Student: The target is a putative addiction module antidote protein from Pseudomonadota: MKKEKFSRLDPAEFLETEEEMRLYLQITLEENGIKSFQRALGTVARARGMNELAEKTGLGRQNLYKALTEEANPKIETISKVVEALGMKLTVSA

The starting antibody Fv, numbered sequentially along each chain, is: VH: QVQLVESGGGLVKPGGSLRLSCVSSGFDFFYNNMSWVRQAPGGGLEWVANIYPEEGDIYYVDSVKGRFTSSRDNTKNSLFLQLNSLRAEDTGIYYCTRKTPLRFNWGQGTLVTVSS VL: DVVLTQSPLSLPVILGQPASISCRSSQSLVNQIGITALNWFQQRPGQSPRRLIYKASKRDSGVPERFSGSGSGTDFTLEISRVEAEDVGIYYCMQNLYQPYTFGQGTKVEIK

The predicted pose of the binder on its target:
């Protein structure tokens, strides 16, 4: 078994289309859980533009940035606003 | 228009120090991934540091760890690189870069020469 | 570190003729969502580098259609369909999947 030798992947430098952003968010949530998804929302927000997202959500840029880290505990309402501002919806499936 | 302007390069003896600056405009500096890249006299390019928006989130290439320190001042849209314990192999042009999926911007570079 | 090996390192070209540069990676450059993190840069004499190609095959803004990139996984090619005088310079491949990001050695393109 080879040990992982490479450092950080930063998908923010690759995400240009809505489909790429949605796929990144979906895979992250499915494979790495809610805290990773929370961080991934921050990554997507930076790729789209923090000013635009702050305006759509009604949150200050600094508050939005801080809320979307792995260490933060944002309300589900905040997460929902960010997802909707990105043009997506949270759903539940069986 | 995006601009990145480096300064602070110069001639310094081995073991010396320099502080490089990069002043930027035309984009939302606070949320952008920034980097330092250097080019040796023979043309070879090397990433030196990646500086992410999260506080303290900086990657340094192994050859400069412990000697170089980068920082950002979001109120001045400025990126800094403190070069300590300089060696001859650190000689080169140091570029500030800004990277997004759609954009890859380079400054004009600032020359650092480490010579006896 | 990921090693990128360019070939040739020196490429004399004839105006109006095609030119081709290869870049081989020591490992796959496909990221977790299927994107290939291989870029091509051009550095004209006395200038800063400029990105030509990203994601292996996408032209950056303002890049002429005569430049194209191809390849997957570990083997990549930059093609210039009809070389022009302004194409003189050094061309680098660069990967931004694994840190440290790395460049190929460069290919110097000169008019014969």
């Amino acid at each position: 078994m080879k040990k992982e030798k490479f450092s950080r992947l930063d998908p923010a430098e690759f995400l240009e289309t809505e489909e790429e952003m949605r796929l990144y968010l979906q895979i992250t949530l499915e494979e790495n859980g809610i805290k990773s998804f929370q961080r991934a929302l921050g990554t997507v927000a930076r790729a789209r533009g923090m000013n635009e997202l702050a305006e759509k959500t009604g949150l200050g840029r600094q508050n939005l940035y801080k809320a979307l880290t792995e260490e933060a505990n944002p309300k589900i309402e905040t997460i929902s606003k960010v997802v909707e501002a990105l043009g997506m919806k949270l759903t539940v499936s069986a | 228009q995006v601009q990145l302007v480096e300064s602070g390069g110069g001639l310094v003896k081995p073991g010396g120090s320099l502080r490089l600056s990069c002043v930027s405009s035309g984009f939302d500096f606070f949320y952008n991934n920034m980097s330092w890249v250097r080019q040796a006299p023979g043309g070879g390019l090397e990433w030196v540091a990646n500086i992410y928006p999260e506080e303290g989130d900086i990657y340094y290439v192994d050859s400069v760890k412990g000697r170089f320190t980068s920082s950002r001042d979001n109120t001045k849209n400025s990126l800094f690189l403190q070069l300590n314990s300089l060696r001859a192999e650190d000689t080169g042009i140091y570029y500030c870069t800004r990277k997004t999926p759609l954009r890859f911007n380079w400054g004009q570079g600032t020359l650092v020469t480490v010579s006896s | 570190d990921v090693v990128l090996t360019q070939s040739p390192l020196s490429l004399p070209v004839i105006l109006g003729q095609p030119a081709s540069i290869s870049c081989r990676s020591s490992q796959s450059l496909v990221n977790q969502i299927g994107i290939t993190a291989l870029n091509w840069f051009q550095q004209r004499p006395g200038q800063s580098p400029r990105r030509l190609i990203y994601k292996a095959s996408k032209r950056d803004s303002g890049v002429p259609e005569r430049f194209s990139g191809s390849g997957s996984g570990t083997d990549f090619t930059l093609e210039i369909s009809r070389v022009e005088a302004e194409d003189v310079g050094i061309y680098y491949c660069m990967q931004n999947l694994y840190q440290p990001y790395t460049f190929g050695q460069g290919t110097k393109v000169e008019i014969k």

Tutor: All the structures and binding changes here are computed predictions rather than observations.

Student: Light-chain Asn96 rests against target Phe14, while light-chain Leu97 only grazes target Leu9 and Phe14. Is binding impaired by N96F with L97I?

Tutor: Yes, it is predicted to be impaired. No reliable bound arrangement emerges, so there are no new contacts to inspect. A phenyl ring may crowd target Phe14, but the two swaps can't be judged separately.

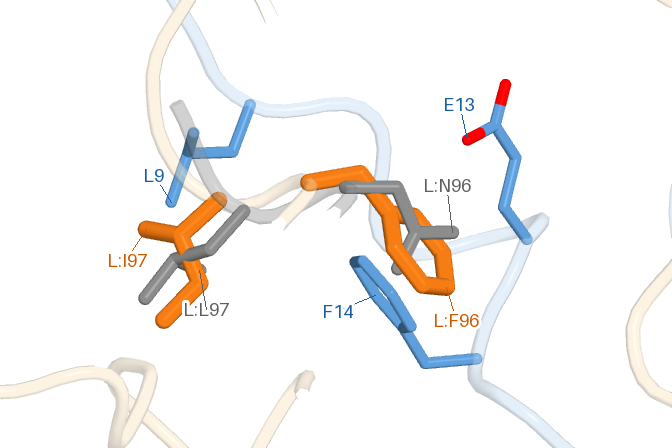
Light-chain N96F and L97I beside target Leu9, Glu13 and Phe14, with old side chains gray, new ones orange and target residues blue. Dashes in these pictures mark polar contacts in a single prediction; the text goes by what most predictions agree on, which may be fewer bonds.

Student: Heavy-chain Pro53 touches target Arg46 and Tyr65, and its backbone hydrogen-bonds to that tyrosine. If the P53L variant were built, would it beat the running best?

Tutor: Probably not; they're predicted to be even. Leucine keeps the contact with target Arg46, though target Tyr65 loses its backbone bonds from heavy-chain positions 53 and 54. Those bonds seem dispensable here. The starting design stays.

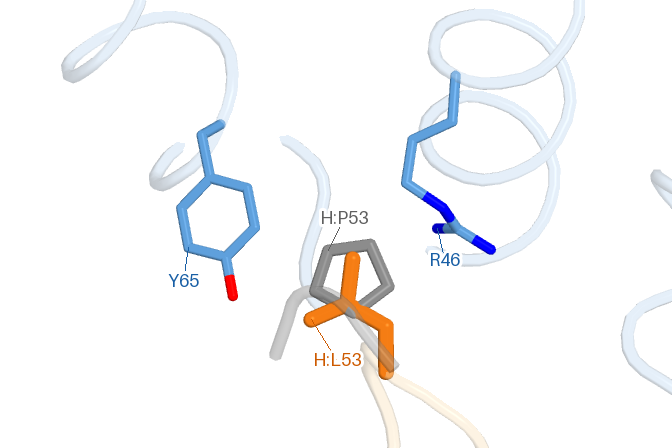
Heavy-chain P53L with target Arg46 and Tyr65.

Student: Heavy-chain Asp28 forms a salt bridge with target Arg61. If we swap in D28E, does the binder hold on any differently?

Tutor: Not really; the modelled hold is the same. The longer glutamate keeps the bridge and reaches target Asn51 with a hydrogen bond. Its extra flexibility may offset that gain, and the swap isn't kept.

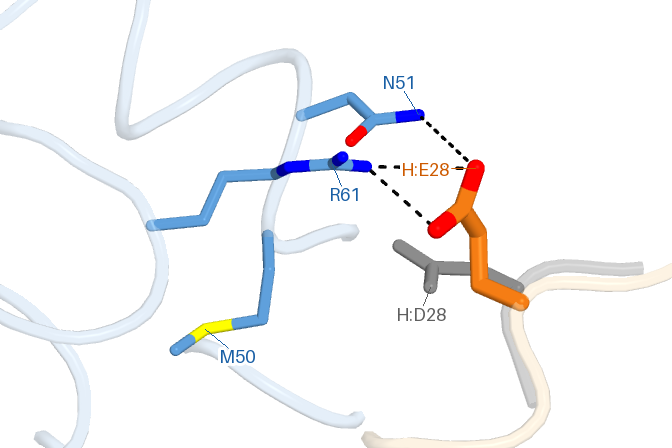
Heavy-chain D28E with target Met50, Asn51 and Arg61.

Student: Like its neighbour Pro53, heavy-chain Glu54 lies against target Tyr65 and bonds to it through the backbone. Does pairing heavy-chain P53L with E54F impair binding?

Tutor: Yes, predicted binding is weaker, with no dependable placement on the target. Since P53L alone is tolerated, suspicion falls on the phenylalanine or on having two adjacent greasy side chains in this loop.

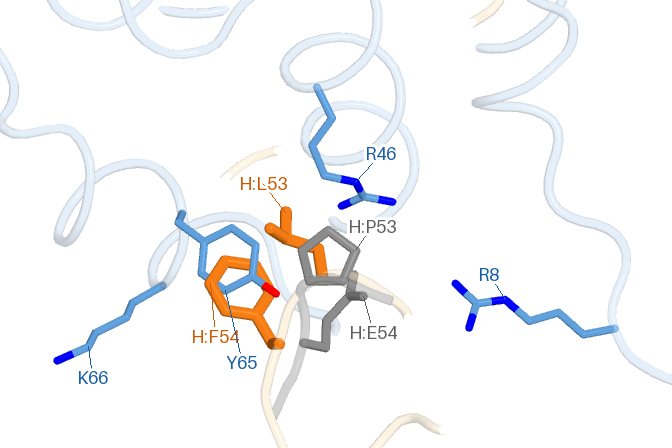
Heavy-chain P53L and E54F laid onto the earlier design's pose, with target Arg8, Arg46, Tyr65 and Lys66.

Student: Heavy-chain D28S replaces the acid that pairs with target Arg61, and light-chain N96D replaces the amide beside target Phe14. Would that variant outdo the running best?

Tutor: Probably not; it is expected to fall short, and its docking is uncertain. Serine can't make the salt bridge, and a charge against a phenyl ring may be costly to bury. Either could be responsible.

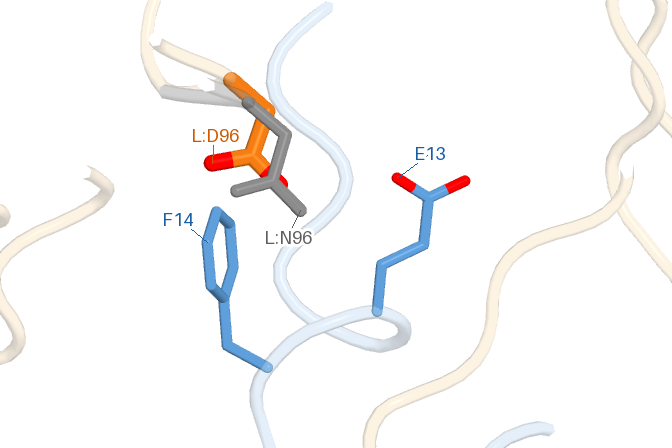
Light-chain N96D with target Glu13 and Phe14.

Student: Heavy-chain Asp57 makes a salt bridge to target Arg8, and light-chain Tyr54, in the framework, hydrogen-bonds to target Glu16. Do D57V and Y54Q together change the hold?

Tutor: Yes, the binder is predicted to lose hold, leaving no trustworthy complex. Valine has no charge to offer arginine, and glutamine may not reach as far as the tyrosine hydroxyl. Their shares of the loss are unknown.

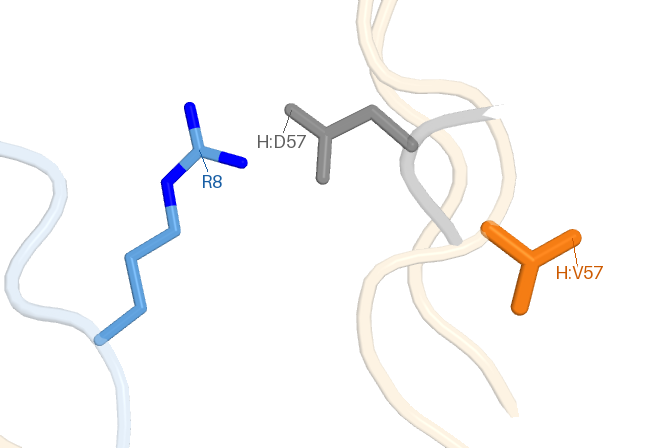
Heavy-chain D57V laid onto the earlier design's pose, with target Arg8.

Student: Heavy-chain Phe30 leans on target Gln62 and Tyr65, the tyrosine that heavy-chain Glu54 also touches. Is binding impaired by F30V with E54F?

Tutor: Yes, according to the prediction, and the new contacts are unresolved. Valine may leave a gap where the ring sat. E54F is now part of two weaker pairs, though neither isolates it.

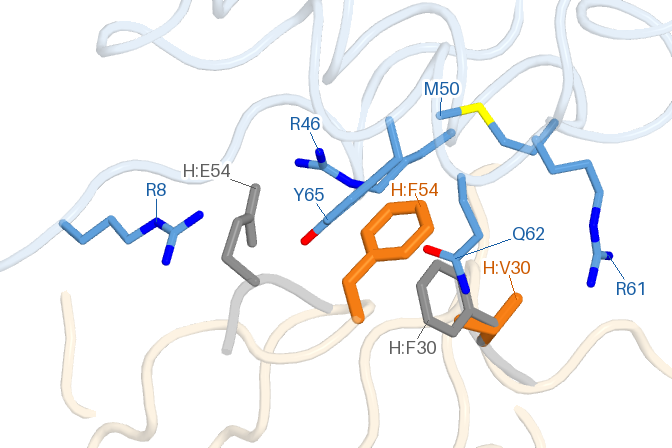
Heavy-chain F30V and E54F laid onto the earlier design's pose, with target Arg8, Arg46, Met50, Arg61, Gln62 and Tyr65.

Student: Heavy-chain Asn33 hydrogen-bonds to target Asp10 and Glu13. Light-chain Lys55 bridges to target Glu16 and Glu20 and bonds to the Phe14 backbone. Would a variant with N33K and K55H beat the running best?

Tutor: Probably not; computed binding is about even. The binder shifts, and heavy-chain Lys33 takes over the salt bridge to target Glu13 from heavy-chain Lys99, which turns to target Glu16. The histidine keeps the backbone bond and hydrogen-bonds to target Glu20. This looks like an exchange of partners without net gain, and neither swap is retained.

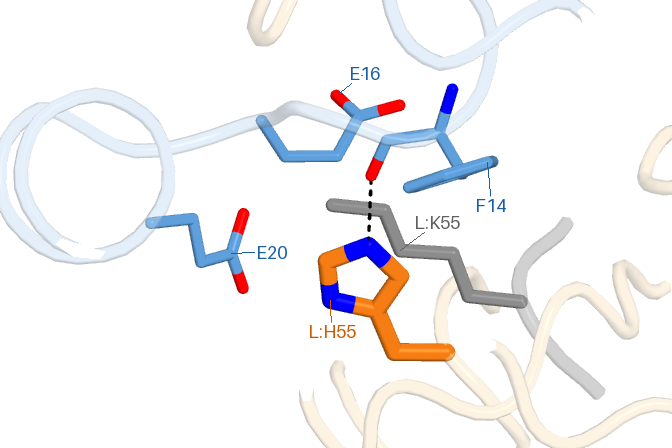
Light-chain K55H with target Phe14, Glu16 and Glu20.

Student: What about heavy-chain N33H alone, replacing that same partner of target Asp10 and Glu13? Is the hold any different?

Tutor: Yes, the modelled hold weakens, and no clear binding geometry appears. A rigid ring may be unable to reproduce asparagine's bonds to both acids, whereas flexible, charged lysine could adapt, at least alongside light-chain K55H.

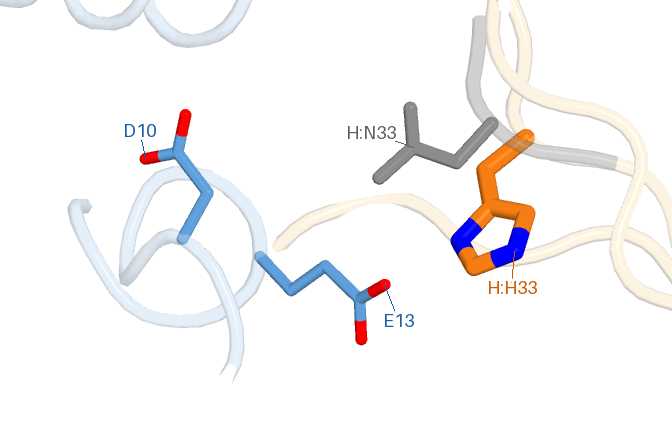
Heavy-chain N33H with target Asp10 and Glu13.

Student: In the third heavy-chain binding loop, CDR-H3, Leu102 presses against target Glu16. Is binding impaired by L102S?

Tutor: Not at all; it's predicted to be enhanced, and this becomes the running best. Serine hardly meets target Glu16. Elsewhere, heavy-chain Asn33 gains a hydrogen bond to target Arg46, and heavy-chain Glu54 loses its packing against target Tyr65. A small polar group plausibly suits the neighbouring acid better than leucine, which can screen it from water.

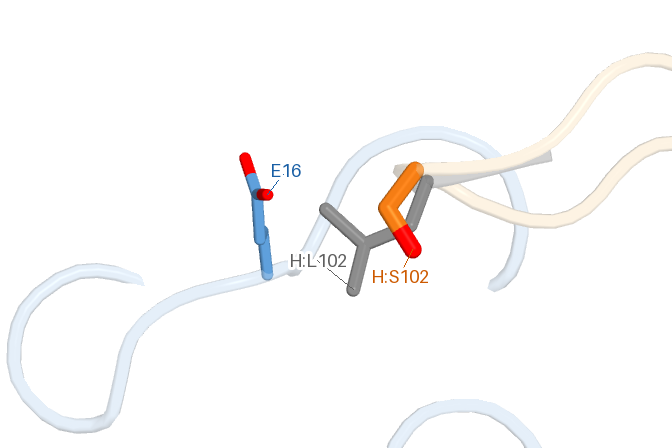
Heavy-chain L102S with target Glu16.

Student: Light-chain Ile35 sits against target Phe14 and Glu20, and light-chain Tyr54 touches and bonds to target Glu16. Would adding I35L and Y54Q beat the running best?

Tutor: Probably not; it is expected to fall short, with no convincing fit. Both variants containing Y54Q fare worse, which suggests the tyrosine matters, but leucine's different branching could also disturb the packing. Both swaps are dropped.

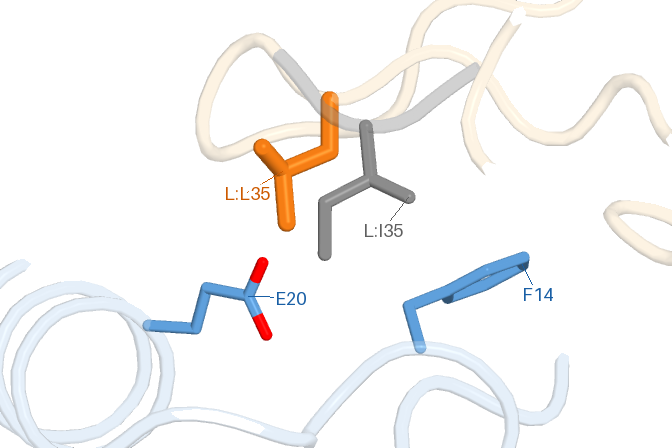
Light-chain I35L with target Phe14 and Glu20.

Student: Heavy-chain Pro101 lies along the target from Ala12 through Glu16. With P101A swapped in, does the binder hold on differently?

Tutor: Yes, it's predicted to hold on better, so P101A joins L102S. Alanine still touches target Phe14, Leu15 and Glu16, and makes a backbone-to-backbone hydrogen bond with target Glu13. Proline lacks a backbone NH and restricts the loop, so removing it may allow this pairing. Meanwhile the heavy-chain Glu54 packing returns, and heavy-chain Asn33 lets go of target Arg46.

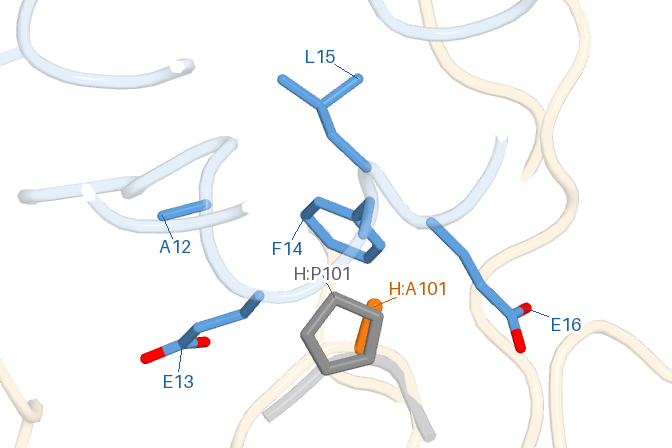
Heavy-chain P101A with target Ala12, Glu13, Phe14, Leu15 and Glu16.

Student: Heavy-chain Tyr31 nestles among target Arg46, Met50, Arg61 and Tyr65. Does Y31D impair binding?

Tutor: No, predicted binding is preserved. Aspartate touches target Met50 and hydrogen-bonds to its backbone and to target Tyr65, while some nearby packing disappears. The polar bonds seem to compensate for the lost ring, and the running best is unchanged.

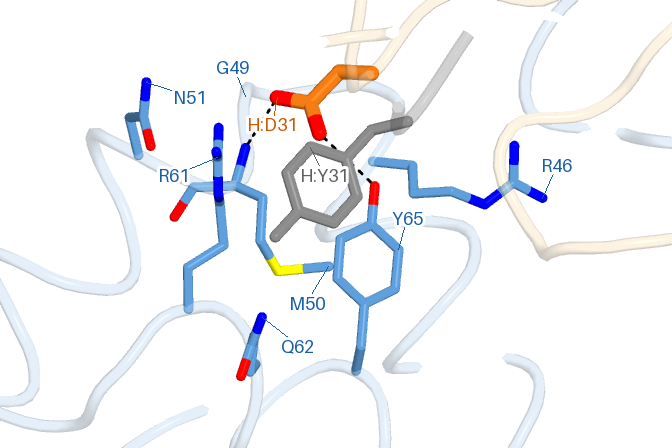
Heavy-chain Y31D with target Arg46, Met50, Arg61 and Tyr65 among the residues drawn.

Student: Heavy-chain Tyr59 has no consistent contact with the target. If built, would the Y59D variant beat the running best?

Tutor: Probably not; they come out even in the prediction. Aspartate gains a salt bridge to target Arg8, while heavy-chain Pro53 slips off target Tyr65. The bridge may only repay the cost of taking water from both charges. The swap is left out.

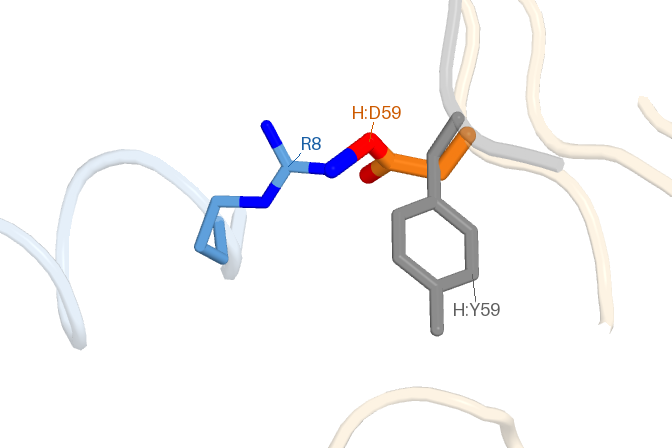
Heavy-chain Y59D with target Arg8.

Student: Heavy-chain Glu54 currently rests on target Tyr65. Does E54Y alter the hold?

Tutor: Not really; the computed hold is as before, so glutamate stays. Tyrosine keeps the contact, and the backbones at heavy-chain 53 and 54 bond to target Tyr65, but heavy-chain Phe30 leaves target Gln62. A ring evidently can fit here, so the losses with E54F may reflect its partner swaps or its missing hydroxyl.

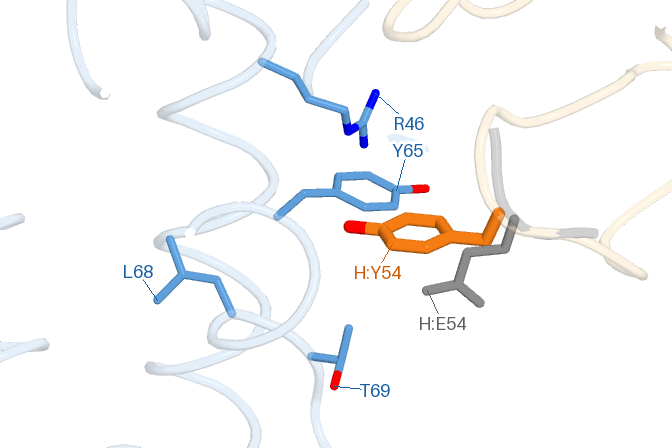
Heavy-chain E54Y with target Arg46, Tyr65, Leu68 and Thr69.

Student: Heavy-chain Thr100 just brushes target Glu13, and heavy-chain Tyr31 still meets target Arg46, Met50, Arg61 and Tyr65. Is binding impaired by Y31D with T100L?

Tutor: Not at all; modelled binding is enhanced, and both are carried forward. Leucine settles against target Ala12, Arg46 and Ala47. Aspartate forms a salt bridge with target Arg61 and hydrogen-bonds to target Tyr65, the Met50 backbone and, through its own backbone, Arg46. Heavy-chain Ala101 also gains a backbone bond with target Ala12. Since Y31D alone is neutral, leucine appears to make the difference, by filling space or by helping the aspartate engage.

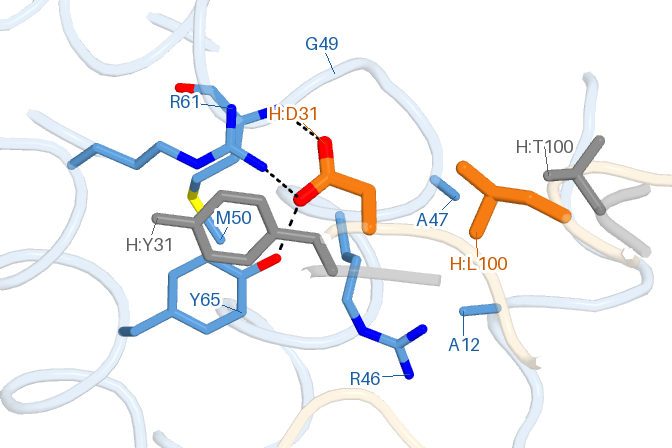
Heavy-chain Y31D and T100L with target Ala12, Arg46, Ala47, Gly49, Met50, Arg61 and Tyr65.

Student: Light-chain Asn31 makes only glancing contact with target Phe14. Would an N31F variant beat the running best?

Tutor: Most likely, yes; predicted binding improves, and the swap is kept. The ring lies against target Leu9, Pro11 and Tyr24. Covering this hydrophobic patch probably outweighs the contacts lost elsewhere, including a hydrogen bond that heavy-chain Ser102 has by this stage formed with target Glu16.

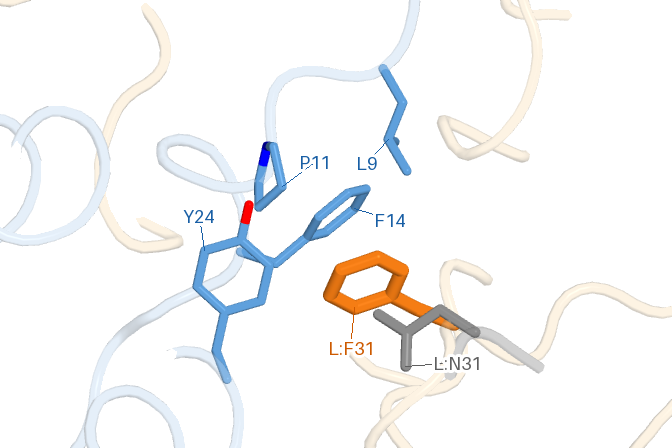
Light-chain N31F with target Leu9, Pro11, Phe14 and Tyr24.

Student: Which design is best overall?

Tutor: That one, carrying heavy-chain Y31D, T100L, P101A and L102S with light-chain N31F. It is predicted to bind far better than the start, and its interface is modelled with confidence. Its sequence is: VH: QVQLVESGGGLVKPGGSLRLSCVSSGFDFFDNNMSWVRQAPGGGLEWVANIYPEEGDIYYVDSVKGRFTSSRDNTKNSLFLQLNSLRAEDTGIYYCTRKLASRFNWGQGTLVTVSS VL: DVVLTQSPLSLPVILGQPASISCRSSQSLVFQIGITALNWFQQRPGQSPRRLIYKASKRDSGVPERFSGSGSGTDFTLEISRVEAEDVGIYYCMQNLYQPYTFGQGTKVEIK

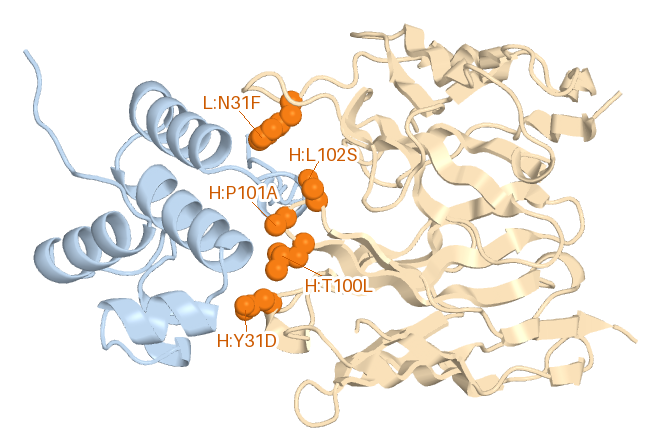
The whole final complex, with the target pale blue, the binder pale orange and side chains that differ from the start as orange spheres.

Student: What does this target want from a binder?

Tutor: The predictions favor hydrophobic side chains where they can cover nonpolar surface: heavy-chain Leu100 by target Ala12 and Ala47, and light-chain Phe31 on target Leu9, Pro11 and Tyr24. Light-chain Ile33 and Ile35 extend that packing across target Phe14, Glu20 and Leu23. Along target Ala12 to Glu16, they favor small residues, heavy-chain Ala101 and Ser102, whose backbones pair with the target's in the final complex.

They also favor matching polar partners. Heavy-chain Asp28 and Asp31 face target Arg61, with heavy-chain Phe30 against target Tyr65. Heavy-chain Asn33 bonds to target Asp10, Glu13 and Arg46, light-chain Tyr54 to target Glu16, and light-chain Lys55 to target Glu16 and Glu20.

On the heavy chain, they argue against histidine at 33, proline at 101 and leucine at 102. Caution about heavy-chain E54F, or replacing light-chain Tyr54 or Asn96, rests only on paired swaps. An extra hydrogen bond or salt bridge, as with heavy-chain D28E or Y59D, is not by itself enough to improve predicted binding.